Side-chain choices in a minibinder against nitrogen regulatory protein P-II

The target was a probable nitrogen regulatory protein P-II from Pseudomonadota: MPNTHPCKLVVIIAEEALEGPLAKDVMALGAHGYTVSDVRGCGSHGMRSGVWDADSSIRMEILCDADTSLAITRHVEDAYFRNYAMVTYVADVGVLRPEKFVR

The starting design was a 90-residue minibinder: SDYEVLEESIKIIDQKDDDELRRFLDEQFPDYPGLGAEIVAAVLPGTSVKPLFNRRDSDGGFINYTIIIRREGDQIIVYLRVVRIPPPPN

Structure prediction before any mutation:
């Protein structure tokens, strides 16, 4: 009987220029891979056209174990938050084939 | 330390009131429309989601936000911590 295995999903939303550095960092911290997509947004309140760079933002997703998720989020806070506006969140997920994302 | 804690609080929302949670999150993410709804959808029963984000302050520094959202029983528990990071010296 197949079961889901607990994993973490780390989501990082950042300016497009940070894709290279973030990809390098998450892999060095233990990620087995990641997915990147372009993010388009325009604010409906308090935001005007061109107020923020959401149109040139990326969404990076990393499935990983808990230790790796903590390493990634701490590193993002320590290395990026002083200079770059960004969002990250960590969610609990279940996966069917965890060996591709964790040890 | 370079950090100043501006706020630390816990808010409790009725488990059925996802709109209240979404509105709260939308207020925290004015630059990312739709993210509040995404985070609400990601918080499954008995689990948590932990947004960590920042915004540029008017003086060149940053305001850092830590949010922990957990669905537990008939409640949504929202922890919020807000920290100011001043700009580098001139």
């Amino acid at each position: 009987m197949p079961n889901t295995h607990p994993c973490k999903l780390v989501v990082i939303i950042a300016e497009e220029a940070l894709e290279g550095p973030l990809a390098k960092d998450v892999m060095a911290l233990g990620a087995h891979g990641y997915t990147v997509s372009d993010v388009r947004g325009c604010g409906s309140h308090g935001m005007r056209s061109g107020v923020w760079d959401a149109d040139s933002s990326i969404r990076m997703e990393i499935l990983c174990d808990a230790d790796t998720s903590l390493a990634i989020t701490r590193h993002v806070e320590d290395a990026y938050f002083r200079n770059y506006a960004m969002v990250t969140y960590v969610a609990d997920v279940g996966v069917l084939r965890p060996e591709k994302f964790v040890r | 330390s370079d950090y100043e804690v501006l706020e630390e609080s816990i808010k409790i929302i009725d488990q059925k009131d996802d709109d209240e949670l979404r509105r709260f999150l939308d207020e925290q993410f004015p630059d990312y429309p739709g993210l509040g709804a995404e985070i609400v959808a990601a918080v499954l029963p008995g689990t948590s989601v932990k947004p960590l984000f920042n915004r540029r302050d008017s003086d060149g520094g940053f305001i850092n936000y830590t949010i922990i959202i957990r669905r537990e029983g008939d409640q949504i528990i929202v922890y919020l911590r807000v920290v100011r990071i001043p700009p580098p010296p001139n």

The site centred on the target strand from M86 to D92 and the loop before it, F81 to A85, with target I13, W52 and R59 alongside. In the starting complex, the binder's second strand paired with that target strand through backbone hydrogen bonds, while its second helix and the preceding loop lay against target I13, W52, V87 and Y89.

All structures and binding effects here were computed, so they are plausible estimates and not measurements. Each design was made from, and compared with, the best one so far, called the parent.

1. Introduced into the binder, Y32M+L35A gave a predicted affinity that was severely compromised. In the parent, binder loop residue Y32 rested against target I13, W52 and V87, and L35 in the second helix also met target I13. The variant could not be placed reliably, but losing a ring and shortening its neighbour probably left this hydrophobic patch poorly covered.

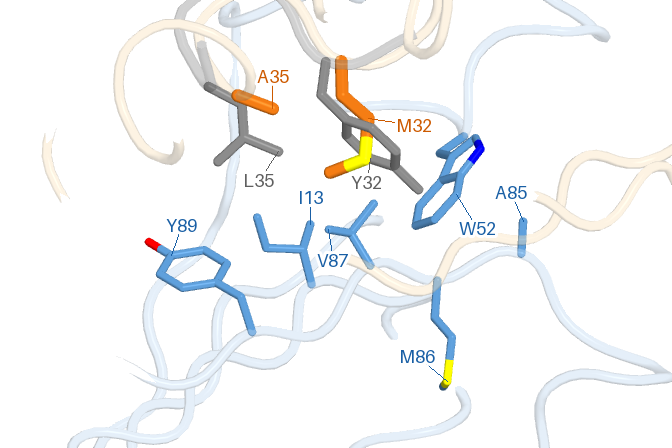
Y32M+L35A near target I13, W52 and V87, with old side chains gray, new ones orange and target residues blue. Here and below, any dashes link polar atoms that lie close in one sampled model; the text follows the consensus of the predictions, so the two can differ.

2. The computed binding call for Y32F+L52F was a loss. Binder Y32 gave up its hydroxyl, while L52, a second-strand residue lying against target F81 and T88, became bulkier. With no dependable model of the complex, either mutation could have been responsible.

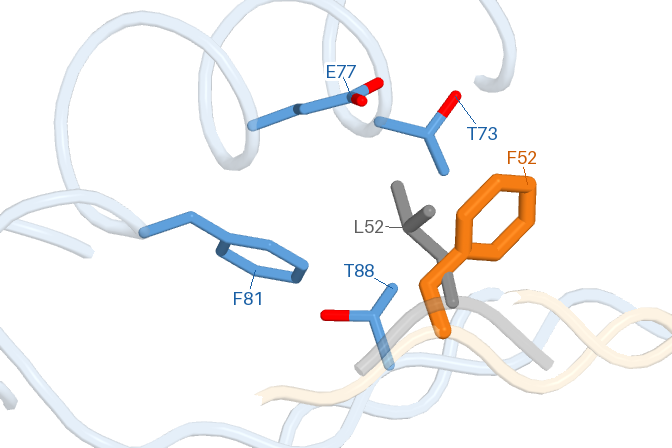
L52F with target T73, E77, F81 and T88.

3. With Y32E alone, what we saw was much looser predicted binding. The new geometry was uncertain, but a carboxylate would be costly to bury against target I13, W52 and V87, and it lacks the broad face of a tyrosine ring.

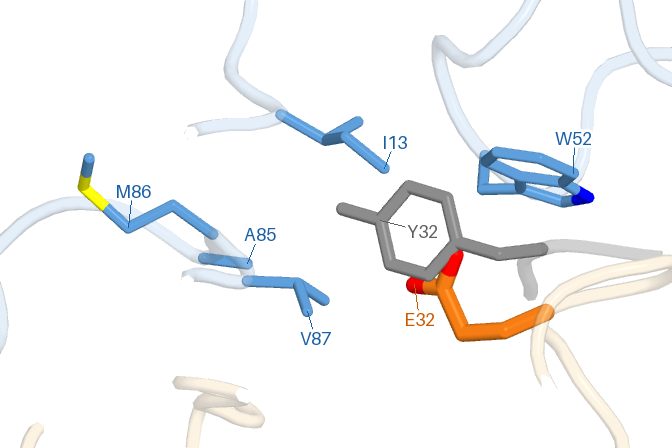
Y32E laid onto the parent's pose, near target I13, W52 and V87.

4. L35F+I85E compromised the predicted affinity. Binder L35 had contacted target I13, whereas binder I85, in the fourth strand, only grazed target R82. A phenyl ring may have crowded position 35, though no trustworthy pose emerged and the added charge could also have mattered.

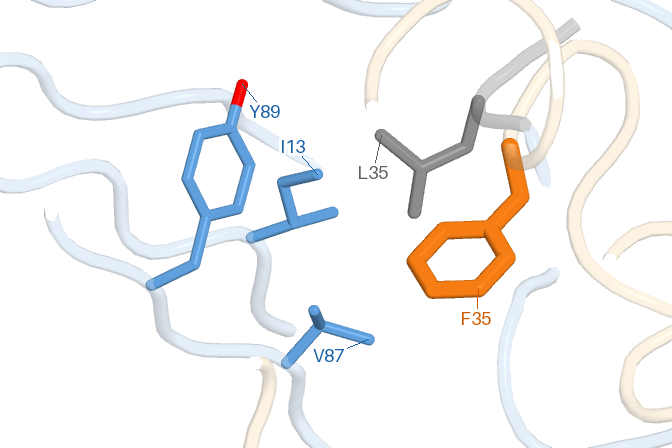
L35F beside target I13, V87 and Y89.

5. For L35R, the predicted call was a loss. The binder's placement was unresolved, but a long, charged arginine presumably suited the nonpolar surface at target I13 less well than leucine had.

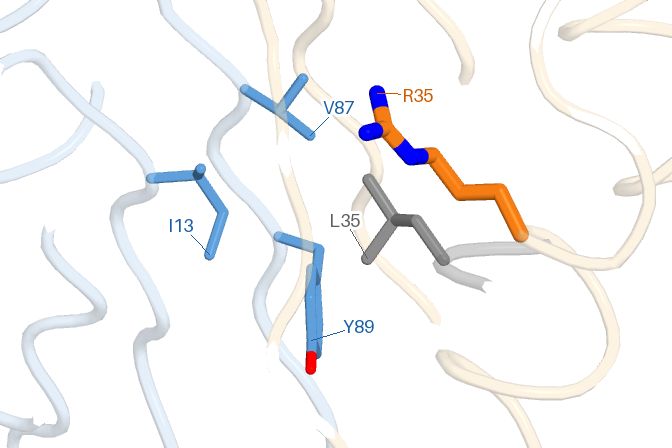
L35R beside target I13, V87 and Y89.

6. When V49I+N54V went in, modelled binding was looser. Both sat in the binder's second strand, where V49 had touched target Y89 and A91, and the N54 side chain had hydrogen-bonded to the backbone of target F81, Y84 and M86. Valine cannot make those side-chain bonds, a likely cost, although the pose was uncertain and V49I was not tested alone.

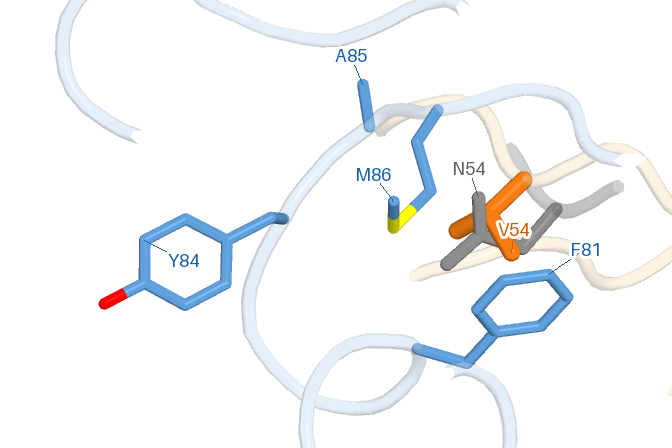
N54V with target F81, Y84, A85 and M86.

7. F62W gave a predicted affinity that was greatly improved. In the binder's third strand, phenylalanine had lain against the target loop from R82 to A85. Tryptophan kept that packing and added a hydrogen bond to the backbone of target R82, while binder P33 lost its contact with target G41. The larger ring and its NH donor probably explained the gain, and this design became the parent.

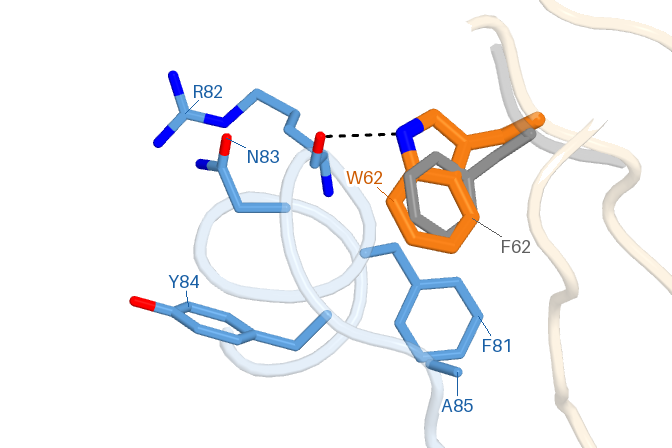
F62W against the target loop from F81 to A85.

8. The computed call for V49Y+N54I was a heavy loss, with no reliable complex. Once again a branched hydrocarbon replaced the binder amide that had bonded to the target backbone. Tyrosine may also have been too large beside target Y89 and A91.

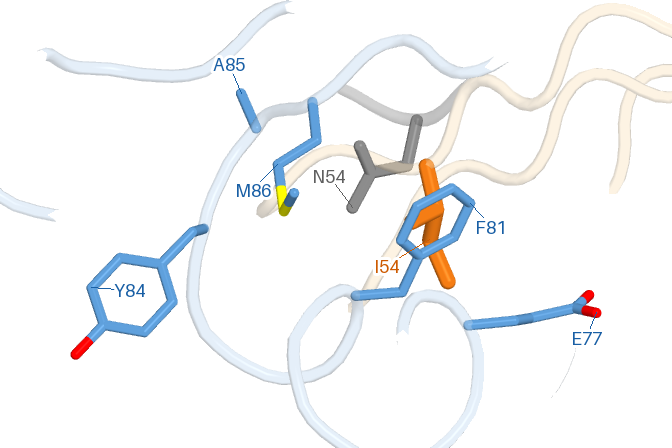
N54I laid onto the parent's pose, near target F81, Y84 and M86.

9. With E38I, predicted binding became far looser. From the second helix, binder E38 had formed a salt bridge with target R59 and a hydrogen bond to target Y89. Isoleucine can supply neither, which plausibly explained why the variant found no convincing pose.

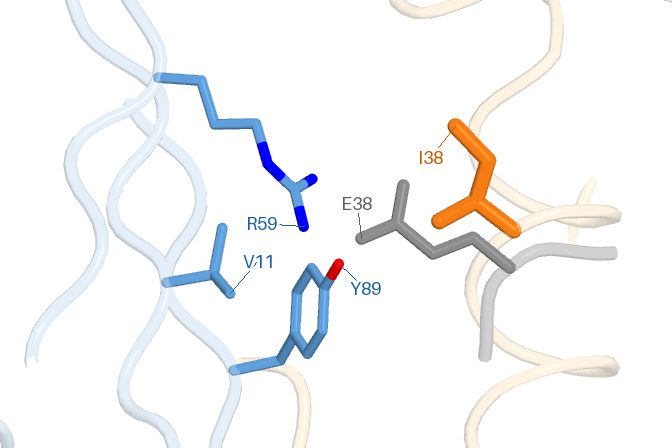
E38I with target V11, R59 and Y89.

10. Introduced together, F53G+N64L left the expected affinity badly compromised and the pose undetermined. Binder F53 had covered target V87, while N64, in the third strand, only brushed target F81. Glycine removed a ring and may have loosened the pairing strand, but its effect could not be separated from that of N64L.

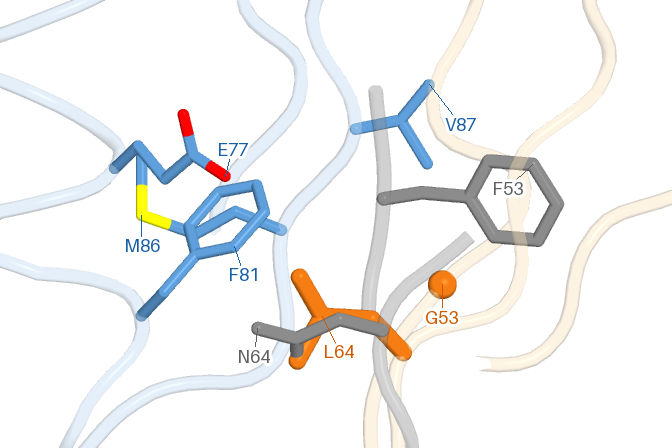
F53G+N64L laid onto the parent's pose, near target F81 and V87.

11. The binding call for N54Y+W62S was a large predicted loss. Both binder positions had hydrogen-bonded to the backbone of the target loop. No dependable structure resulted, but tyrosine was probably too bulky to stand in for asparagine, and serine too small to span target R82 to A85.

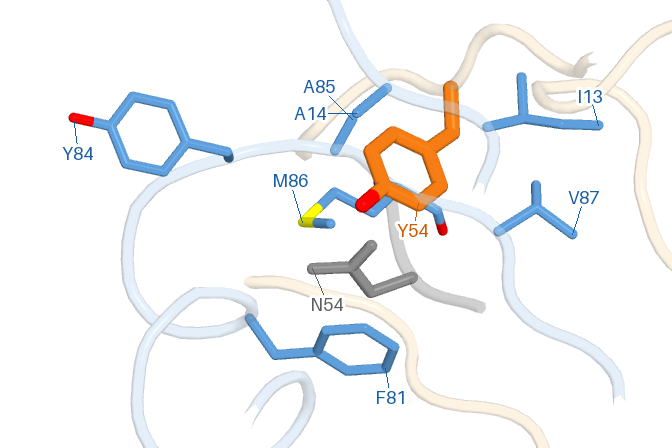
N54Y laid onto the parent's pose, near target F81, Y84, A85 and M86.

12. With I10V+F29L, what we saw was tighter predicted binding. Binder position 10, in the first strand, had no persistent target contact before or after. Binder loop residue F29 had leaned on target V87, which leucine scarcely reached. The contacts did not explain the gain, and both mutations were carried forward in the new parent.

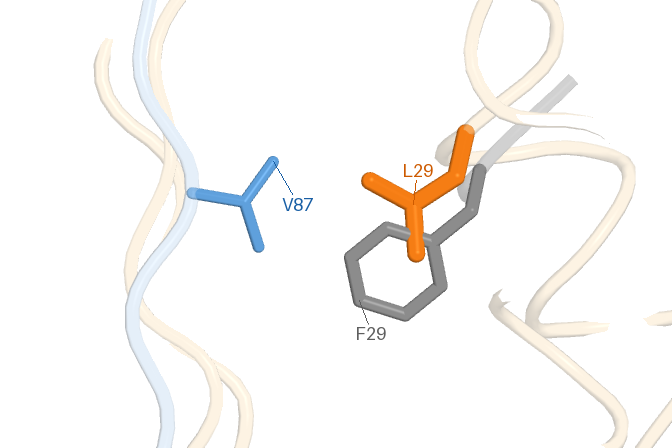
F29L beside target V87.

13. I39R gave a sharply reduced computed affinity. Binder I39, in the second helix, had sat against the ring of target Y89. The variant could not be positioned with confidence, but arginine likely brought too much length and charge to a snug hydrophobic contact.

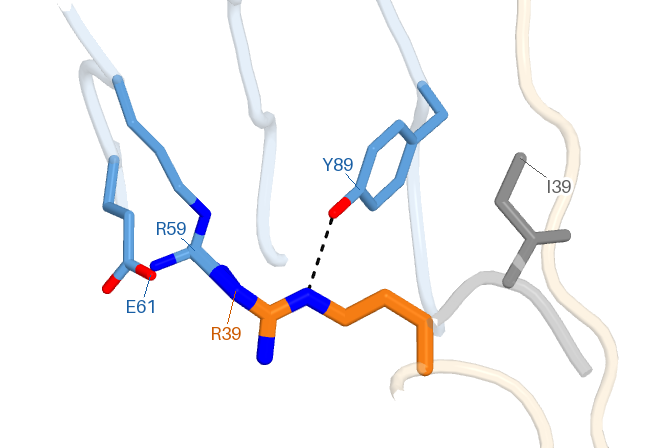
I39R with target R59, E61 and Y89.

14. The predicted call for Y32F+P33N was a large loss, and the binder shifted on the target. Its F32 still met target I13 and W52 but exchanged target V87 for V39 and G41, while N33 lost the proline's contact with target C42. Binder P30 and F53 picked up target V87 and W52, respectively. Along the pairing strand, however, binder T47 and V49 parted from target D92 and A91, and the N54 side chain lost its bond to target M86. A change in the loop thus seemed to unsettle distant contacts, though neither mutation was isolated.

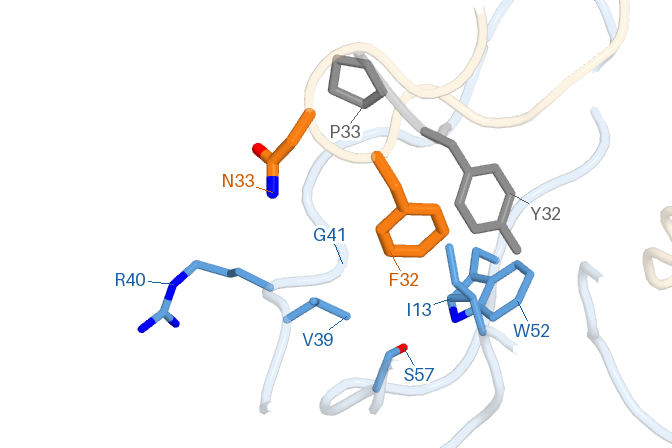
Y32F+P33N near target I13, V39, G41 and W52, with the parent laid onto the new pose.

15. When P51V went in, modelled binding tightened. Both proline and valine contacted target Y89 from the binder's second strand, and neighbouring L52 lost its packing against target T88, so added contacts were not the explanation. Valine suits a β-strand much better than proline and may have steadied the pairing. This design became the parent.

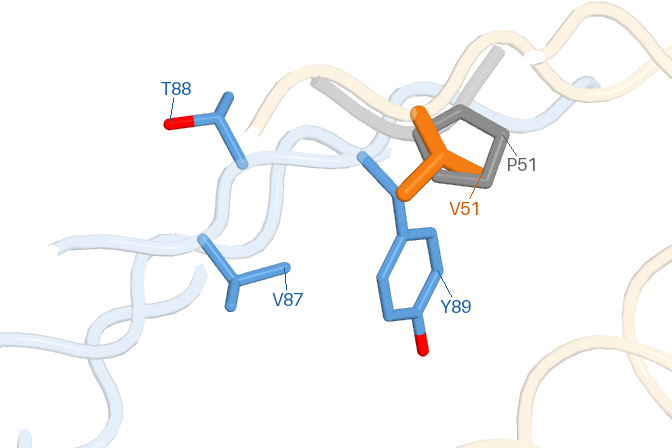
P51V with target V87, T88 and Y89.

16. T47S+I85V gave a predicted affinity that was roughly conserved. In the binder's second strand, serine kept the threonine's contact with target D92, while V85 gave up only a glancing touch on target R82. Neither deleted methyl group appeared important, and the parent was retained.

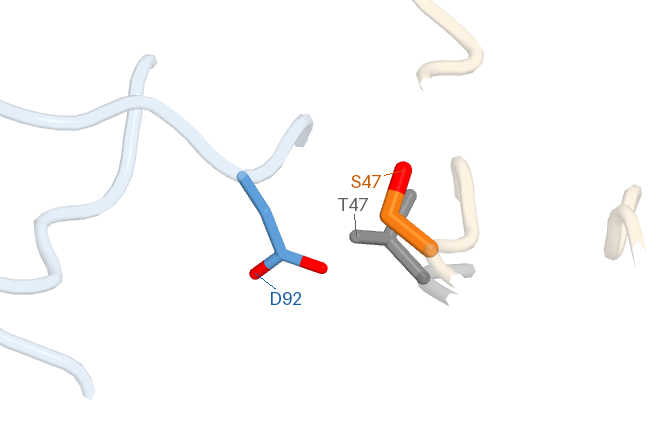
T47S beside target D92.

17. The computed call for V51I was essentially no change. Isoleucine met target Y89 as valine had, suggesting that either β-branched residue suited this strand position. The parent kept valine.

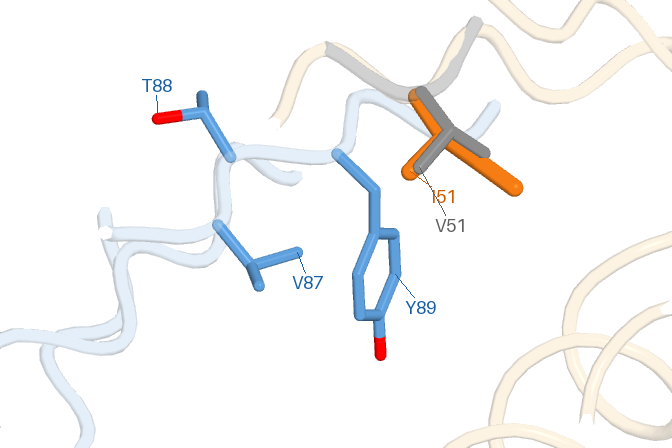
V51I with target V87, T88 and Y89.

The best overall was design 15, which carried I10V+F29L+P51V+F62W, had a confidently modelled interface and was predicted to bind far better than the start: SDYEVLEESVKIIDQKDDDELRRFLDEQLPDYPGLGAEIVAAVLPGTSVKVLFNRRDSDGGWINYTIIIRREGDQIIVYLRVVRIPPPPN

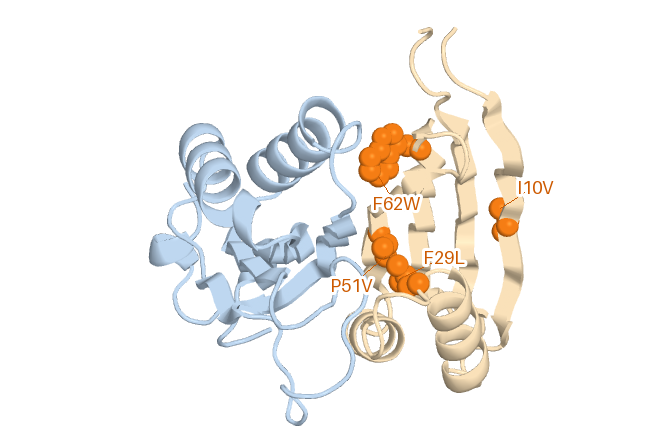
The whole final complex, with the target pale blue, the binder pale orange and side chains that differ from the start as orange spheres.

The predictions favored a binder strand paired with target M86, T88 and V90 through the backbones of N54, L52 and K50, with valine or isoleucine in place of proline at binder position 51. At the target's F81 to A85 loop, they favored side chains that both pack and hydrogen-bond to backbone, namely binder N54 and W62. Over target I13, W52, V87 and Y89, the preferred cover came from binder Y32, L35, I39 and F53, with E38 pairing with target R59. Binder V10 and L29 were favored as a pair for unclear reasons, and positions 47 and 85 tolerated slightly smaller residues.

The clearest things to avoid, by these predictions, were charged residues at binder positions 32, 35 and 39, and a hydrophobic replacement for E38. Designs that replaced N54, removed the Y32 hydroxyl, the P33 ring or the F53 ring, or enlarged V49 or L52 also fared worse, but that evidence came only from paired mutations.